Researcher: A loop leucine, ringed by an antibody's CDR-H2, stands out in this site on a plasmid stabilization protein from Comamonadaceae.

The target is: MRKIRLTEAAQKDLERVVEFLATRSPQAAARAQLALADQLEKIKENPTIYRPVPSMPRQREAVLAFGSYGYVIRYLFDSDSDMVYVLRVWHQLEDRE

The starting Fv is: VH: QVQLQESGPGLVKPSETLSLTCTVSGFSFDDEAVHWVRQAPGKGLEWLGVIDTEGRFRYNTPFTSRLTISVDTSKNQFSLKLSSVTAADTAVYYCARADNAAFDHWGQGTLVTVSS VL: EIVLTQSPDFQSVTPKEKVTITCRASQSAQNLLHWYQQKPDQSPKLLIKHASTLESGIPSRFSGSGSGTDFTLTINSLEAEDAATYYCQQSTHLPYTFGQGTKLEIK

Predicted starting complex, target first:
């Protein structure tokens, strides 16, 4: 069965993006949390339909539209082990590096 | 309820700085961003950049050296400055809000002409 | 950057007929592809969001379809008021980009 794991970086990223909303709108933060969890399930179900990262083997990015912006989820799909590793989560406006 | 309105001078001299203001109302203060889009006469739409209410921003690549976008949440104002303008910067400038990443509200647009 | 290419650039159409406009993305835009209508001297107006969701207040003769790289805007039974320029726009990758536009005129 396919499994999904979050790296320590991805866990911290999720906390950061949700906490940004929580200090301003607890309701928006709750909706974002649910929407992100939903997007992670969609990646687990179909890990090959999202855009590949050109310079990074087996890495892809899925975008979740939310509010006036979106969240980018970078993950790695290892087809040999049938595993999805969530590597990073960014707000679209964040500097990604 | 969401409304955006652009304002600024309609005429700017070459090599000077174009300055525009977008006044907004009906925003949820906690998760909003304003996008800037322009359209040269008879041409298509060009995305310039975005800034959120916390000041996080991104610019379209050709404009990274000339564009400054800022926000003053106490006045519900977003501002755009484009330095060193030429005739190629003559356009209608729009500010817009996105909902789930689609631009559902646009200002009326303001024409800026770059001319001697 | 994701390049959006619309087809056709221009179309002269007869009222009550079906119109199809395509938008092709250079990379996957998932379903984050939106359609706008713009009439002369007006701001763009959102018609379709997320490839296929009709925006509130937009007539049901407008519909959208597609995902990934190939998207279509359809106008069933064209009306005279639909004469305008139509743009697709993607929001999966910054910078956001627009298609070059499709101008529809009424015969």
């Amino acid at each position: 069965m396919r499994k999904i794991r979050l790296t320590e970086a991805a866990q911290k990223d999720l906390e950061r993006v949700v906490e940004f909303l929580a200090t301003r709108s607890p309701q928006a933060a709750a909706r974002a949390q649910l929407a992100l969890a939903d997007q992670l399930e969609k990646i687990k179900e179909n890990p090959t339909i999202y855009r590949p990262v050109p310079s990074m083997p087996r890495q892809r990015e899925a975008v979740l539209a939310f509010g006036s912006y979106g969240y980018v989820i970078r993950y790695l799909f290892d087809s040999d082990s049938d595993m999805v590793y969530v590597l990073r989560v960014w707000h679209q406006l964040e500097d990604r590096e | 309820q969401v409304q955006l309105q652009e304002s600024g001078p309609g005429l700017v001299k070459p090599s000077e700085t174009l300055s525009l203001t977008c006044t907004v109302s009906g925003f949820s203060f906690d998760d909003e961003a304003v996008h800037w889009v322009r359209q040269a006469p008879g041409k298509g739409l060009e995305w310039l950049g975005v800034i959120d209410t916390e000041g996080r921003f991104r610019y379209n690549t050709p404009f990274t050296s000339r564009l400054t976008i800022s926000v003053d949440t106490s006045k519900n104002q977003f501002s755009l400055k484009l330095s060193s303008v030429t005739a190629a910067d003559t356009a209608v400038y729009y500010c817009a809000r996105a909902d789930n990443a689609a631009f559902d509200h646009w200002g009326q647009g303001t024409l800026v002409t770059v001319s001697s | 950057e994701i390049v959006l290419t619309q087809s056709p650039d221009f179309q002269s159409v007869t009222p009550k007929e079906k119109v199809t406009i395509t938008c092709r993305a250079s990379q996957s835009a998932q379903n984050l592809l939106h359609w706008y209508q713009q009439k002369p001297d007006q701001s763009p107006k959102l018609l379709i969001k997320h490839a296929s969701t009709l925006e509130s207040g937009i007539p049901s003769r407008f519909s959208g379809s597609g995902s990934g790289t190939d998207f279509t805007l359809t106008i069933n039974s064209l009306e005279a008021e639909d004469a305008a320029t139509y743009y697709c726009q993607q929001s999966t990758h910054l910078p956001y980009t627009f298609g070059q536009g499709t101008k529809l005129e009424i015969k």

Modeller: Every structure and binding outcome here comes from computation, not measurement. Antibody residues are marked HC (heavy chain) or LC (light chain), and unmarked residues are the target's. Numbering is sequential along each chain.

Researcher: LC Thr92 in CDR-L3 grazes Val63 and Gln92. With LC p.Thr92Lys, should we expect improvement?

Modeller: No, expect a steep decline. No reliable binding pose emerges, perhaps because a long, charged side chain fits poorly here.

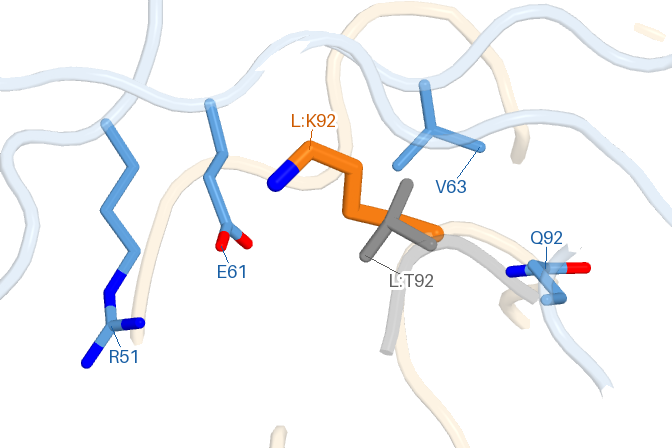
LC p.Thr92Lys near Val63 and Gln92, with the old side chain gray, the new orange and target residues blue. Each close-up shows one of several predicted models, with close polar atoms joined by dashes; only those that persist from model to model count as bonds in the text.

Researcher: In CDR-H2, HC Val50 and HC Asp52 rest against that leucine, Leu93, and HC Phe57 brushes it. HC Glu54 contacts Phe20 and salt-bridges Arg24. What is the combined effect of HC p.Val50Trp, p.Asp52Leu, p.Glu54Leu and p.Phe57Asn?

Modeller: They are expected to diminish binding greatly, leaving no credible pose. Losing the salt bridge may contribute, but no single edit can be blamed.

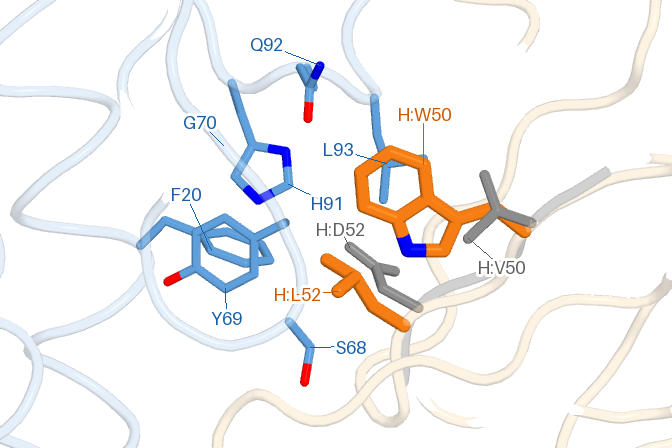
HC p.Val50Trp and p.Asp52Leu near Tyr69 and Leu93.

Researcher: LC Leu94 in CDR-L3 lies against Gln92. Any binding penalty from LC p.Leu94Phe?

Modeller: None; it's a predicted bonus, and this design becomes the current lead. The ring reaches both Gln92 and Leu93, although HC Val50 loses Leu93. Its broader face probably covers this loop better.

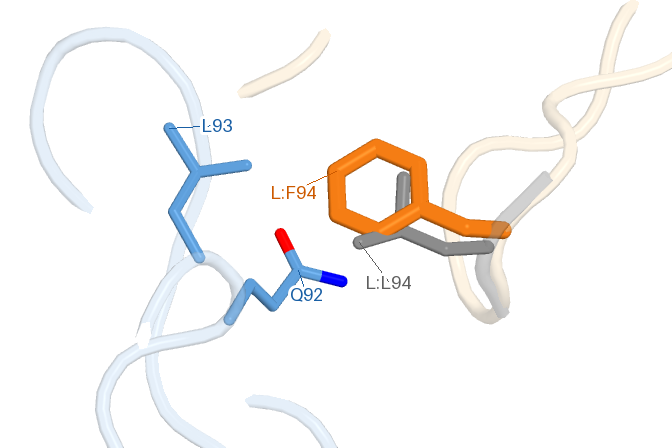
LC p.Leu94Phe beside Gln92 and Leu93.

Researcher: HC Arg56 in CDR-H2 lies across Phe20, His91 and Leu93. Should HC p.Arg56Trp improve things?

Modeller: No, expect a large decline, with no dependable pose. A rigid indole may be unable to follow the surface as flexible arginine does.

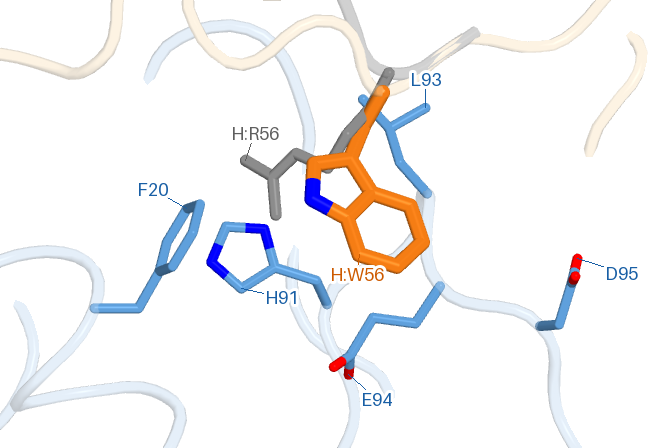
HC p.Arg56Trp with Phe20, His91 and Leu93.

Researcher: Nearby, HC Arg58 now hydrogen-bonds to the Gln92 backbone. What is the expected effect of HC p.Arg58Leu?

Modeller: Essentially none, so the current lead stays. Leucine only grazes Leu93, suggesting that the bond is dispensable.

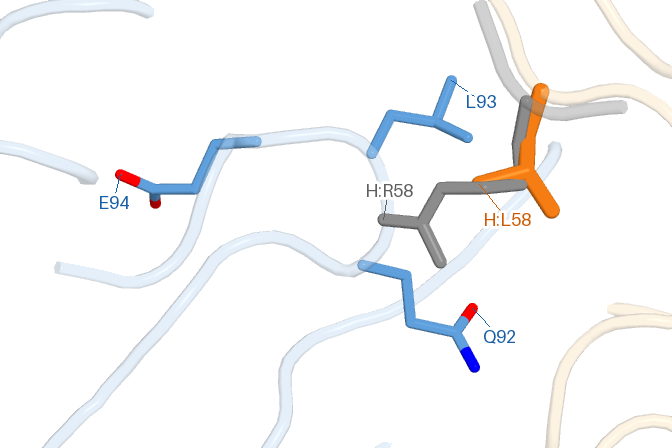
HC p.Arg58Leu near Gln92, Leu93 and Glu94.

Researcher: LC Gln30 in CDR-L1 nestles against Tyr50, Ala62 and Val63, hydrogen-bonding to the Val63 backbone. Any penalty from LC p.Gln30Tyr?

Modeller: Yes, a severe predicted penalty, and no trustworthy pose. The bulky ring probably cannot reproduce the amide's fit against the strand.

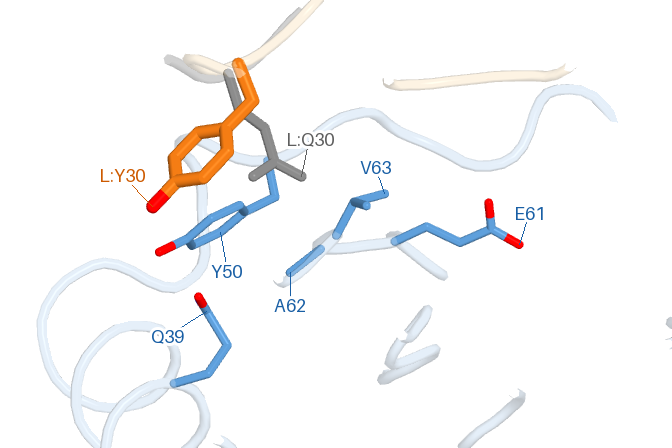
LC p.Gln30Tyr with Tyr50, Ala62 and Val63.

Researcher: HC His35 in CDR-H1 just reaches Ser68. Should we expect a gain from HC p.His35Leu?

Modeller: No, expect a decline. Leucine brushes Tyr69, and other contacts with Tyr69 and Ser68 appear, while LC Gln30 loses Ala62. These shifts don't readily explain the drop.

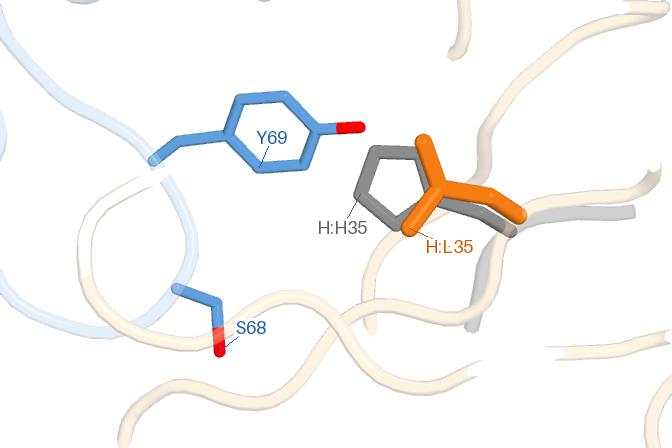
HC p.His35Leu near Ser68 and Tyr69.

Researcher: In the same loop, HC Ala33 touches Tyr69, and its backbone hydrogen-bonds to Ser68. What does HC p.Ala33Tyr do to binding?

Modeller: It is expected to have little effect, and isn't kept. Tyrosine retains those interactions and adds packing against Ser68 and Leu93, so more contact need not help.

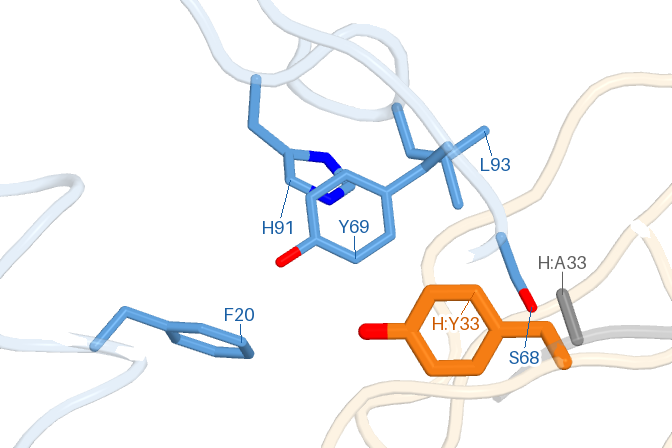
HC p.Ala33Tyr with Ser68, Tyr69 and Leu93.

Researcher: In the current lead, the LC Thr92 backbone hydrogen-bonds to Gln92. Any penalty from LC p.Thr92Asn?

Modeller: None; a gain is predicted, and the edit carries forward. Asparagine only skims Arg51, Val63 and Gln92. HC Arg58 gains bonds to the Leu93 and Glu94 backbones, while some HC contacts with Ser25 and Ser68 disappear. The benefit may be indirect, with a compact polar residue letting the interface resettle.

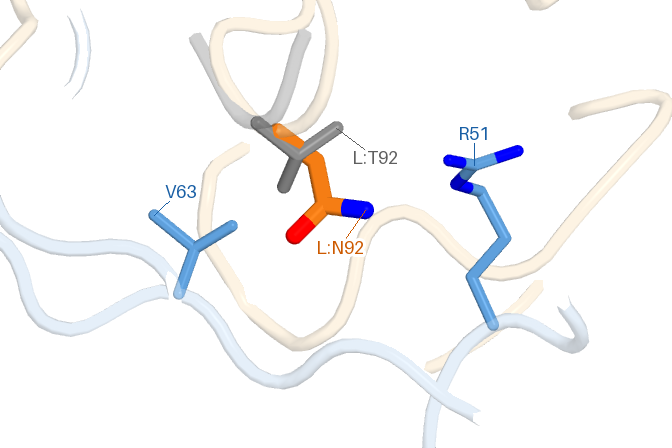
LC p.Thr92Asn near Arg51 and Val63.

Researcher: HC Ala101 in CDR-H3 scarcely reaches Gly67 and Ser68. Would HC p.Ala101Leu improve the binder?

Modeller: Yes, improvement is expected, making this the current lead. Leucine settles against Ala65 and Tyr69, plausibly filling hydrophobic space that alanine leaves empty. LC Tyr96 also gains a hydrogen bond to Gln92.

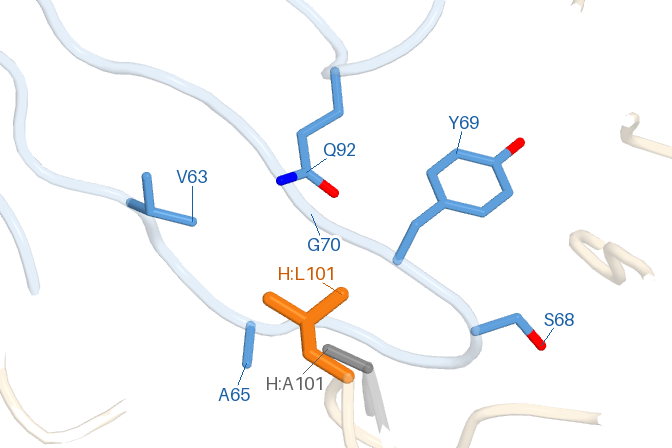
HC p.Ala101Leu with Ala65, Tyr69 and Gly70.

Researcher: HC Ala33 now only brushes Ser68. What is the expected effect of HC p.Ala33Gln?

Modeller: No meaningful change, so the current lead stands. Glutamine meets Tyr69 and Leu93 and hydrogen-bonds to Gln92, perhaps just repaying the cost of taking its amide out of water.

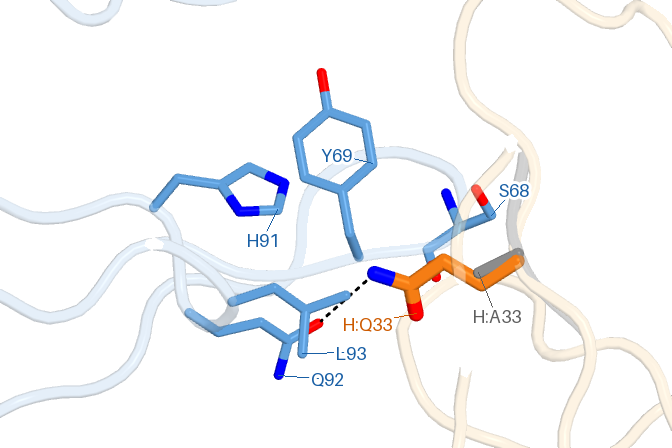
HC p.Ala33Gln with Tyr69, Gln92 and Leu93.

Researcher: HC Phe29 in CDR-H1 has no consistent target contact. Any penalty from HC p.Phe29His?

Modeller: None predicted, and no bonus either, so it is left out. Histidine contacts Gly67 and hydrogen-bonds to Ser68; why that brings no benefit is unclear.

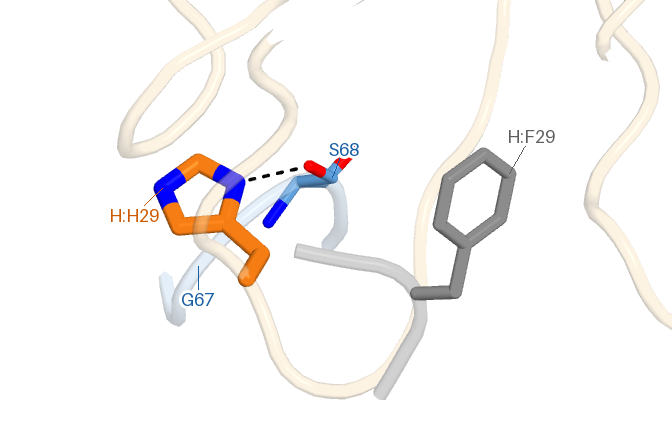
HC p.Phe29His near Gly67 and Ser68, with the old binder overlaid on the new pose.

Researcher: HC Arg56 still spans Phe20, His91 and Leu93. Should HC p.Arg56Asn help?

Modeller: No, expect a decline. Asparagine merely grazes Leu93 and seems too short to cover the aromatic residues.

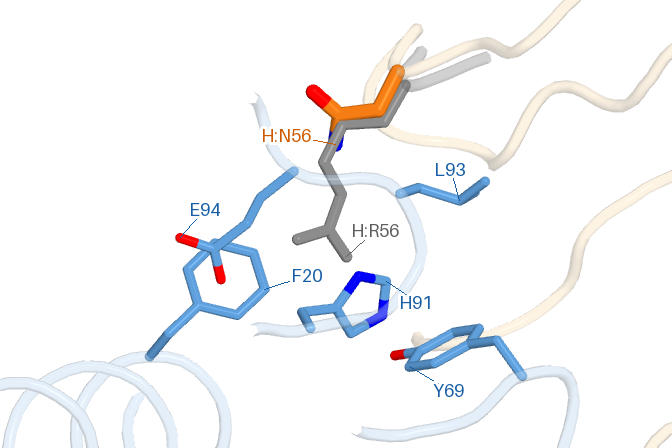
HC p.Arg56Asn with Phe20, His91 and Leu93.

Researcher: LC Gln30 still contacts Tyr50, Ala62 and Val63, with its backbone bond to Val63 intact. What effect does LC p.Gln30Glu have?

Modeller: It is expected to diminish binding. Glutamate keeps Tyr50 but leaves the strand, bonding to the Arg51 backbone, and LC Ser28 loses its bond to Ile49. Like the tyrosine result, this suggests a need for glutamine's slim hydrogen-bond donor.

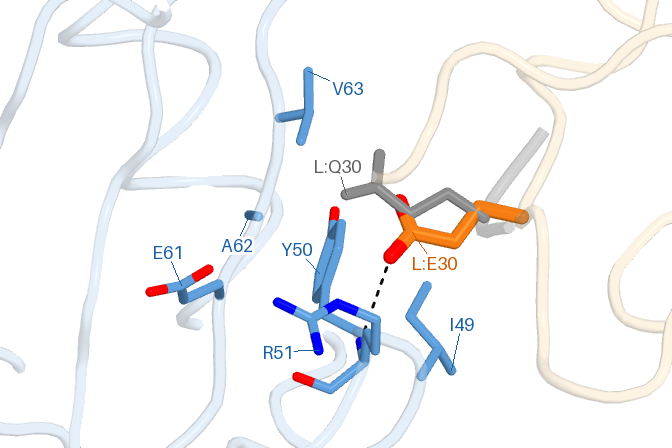
LC p.Gln30Glu with Tyr50, Arg51 and Val63.

Researcher: Any penalty from HC p.Arg56Gly, at the arginine covering Phe20, His91 and Leu93?

Modeller: Yes, a predicted penalty. Only a faint touch on Leu93 remains. With tryptophan and asparagine also faring worse, this position appears to need both reach and flexibility, and possibly charge.

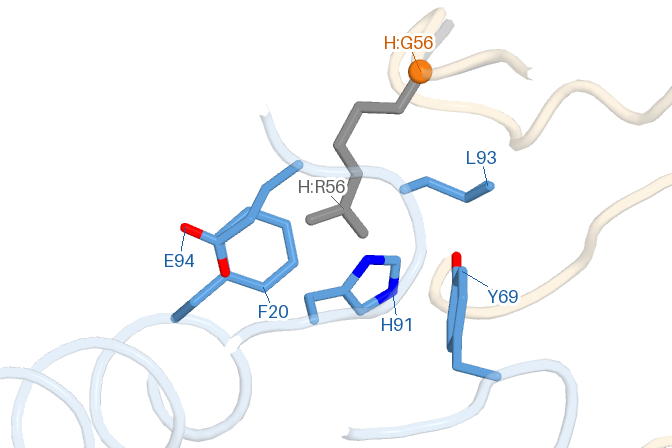
HC p.Arg56Gly with Phe20, His91 and Leu93.

Researcher: HC Ala33 brushes Ser68. HC Arg58 touches Leu93, bonds to the Gln92 backbone and sits near Arg96. In CDR-H3, HC Asp99 grazes Gly67, and HC Asn100 bonds to it backbone to backbone. Should we expect improvement from HC p.Ala33Gln, p.Arg58Lys, p.Asp99Glu and p.Asn100Arg together?

Modeller: Yes, improvement is expected, and all four join the current lead. HC Gln33 meets Tyr69 and Leu93, HC Lys58 keeps Leu93, HC Glu99 skims Gly67 and Ser68, and HC Arg100 preserves the backbone bond. HC Glu32 loses its bond to Ser68. Less repulsion from Arg96 might help, but no edit can take the credit, and the glutamine alone is neutral.

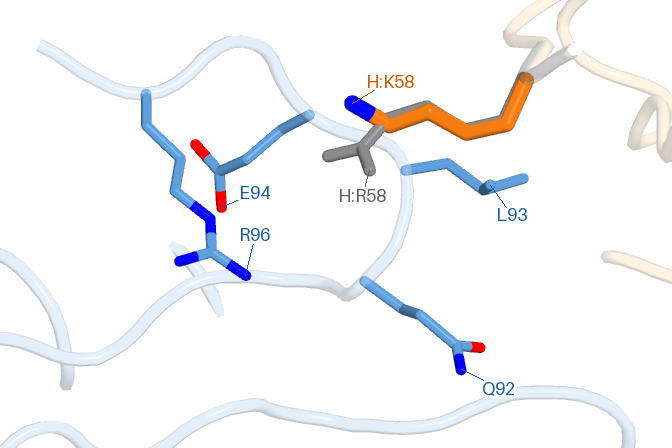
HC p.Arg58Lys near Gln92, Leu93 and Arg96.

Researcher: LC Asn92 lightly touches Arg51 and Val63. What is the expected effect of LC p.Asn92Trp?

Modeller: Weaker predicted binding. The antibody adopts a different pose, with tryptophan against Glu15, Val18 and Glu19 and its backbone bonded to Gln33. As with lysine, the original arrangement may lack room for a large residue.

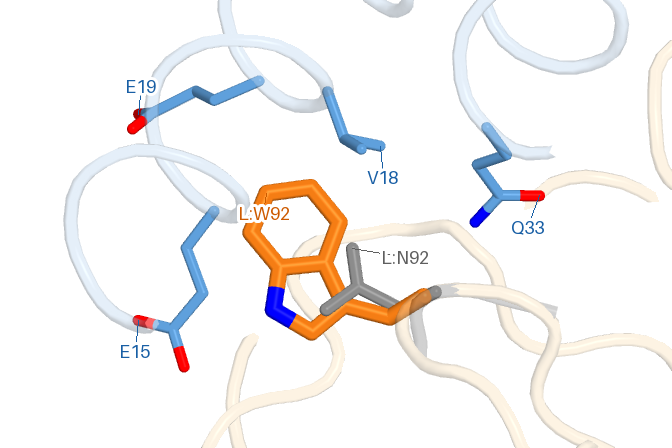
LC p.Asn92Trp with Glu15, Val18, Glu19 and Gln33, the old binder overlaid on the new pose.

Researcher: Which design is best overall?

Modeller: The one combining LC p.Thr92Asn and p.Leu94Phe with HC p.Ala33Gln, p.Arg58Lys, p.Asp99Glu, p.Asn100Arg and p.Ala101Leu. It is predicted to bind far better than the start, with a confidently modelled interface.

Its sequence is: VH: QVQLQESGPGLVKPSETLSLTCTVSGFSFDDEQVHWVRQAPGKGLEWLGVIDTEGRFKYNTPFTSRLTISVDTSKNQFSLKLSSVTAADTAVYYCARAERLAFDHWGQGTLVTVSS VL: EIVLTQSPDFQSVTPKEKVTITCRASQSAQNLLHWYQQKPDQSPKLLIKHASTLESGIPSRFSGSGSGTDFTLTINSLEAEDAATYYCQQSNHFPYTFGQGTKLEIK

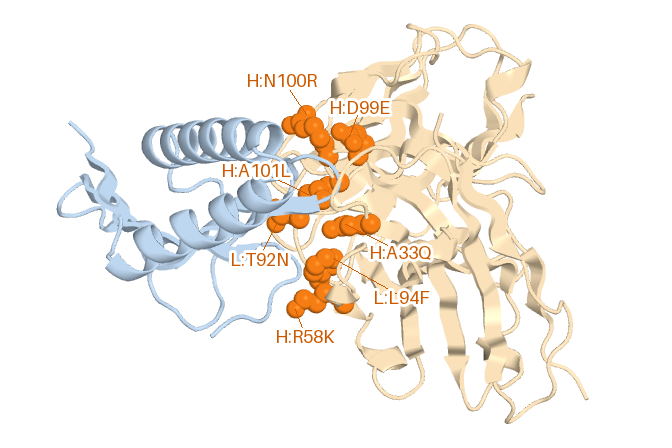
The final complex, with the target pale blue, the binder pale orange and changed side chains as orange spheres.

Researcher: What does this target want from a binder?

Modeller: The predictions favor a long, flexible arginine at HC 56 across Phe20, His91 and Leu93, and glutamine at LC 30 bonding to the Val63 backbone. They reward an aromatic ring at LC 94 over Gln92 and Leu93, leucine at HC 101 against Ala65 and Tyr69, and compact, polar asparagine at LC 92. The best design also retains the HC Glu54 salt bridge to Arg24 and the HC 100 backbone bond to Gly67, though neither is tested alone.

They disfavor large residues at LC 92, tyrosine or glutamate at LC 30, short or bulky aromatic replacements at HC 56, leucine at HC 35, and the sweeping, mostly hydrophobic rewrite of CDR-H2. Extra contacts from HC 29 or HC 33 alone bring no expected gain.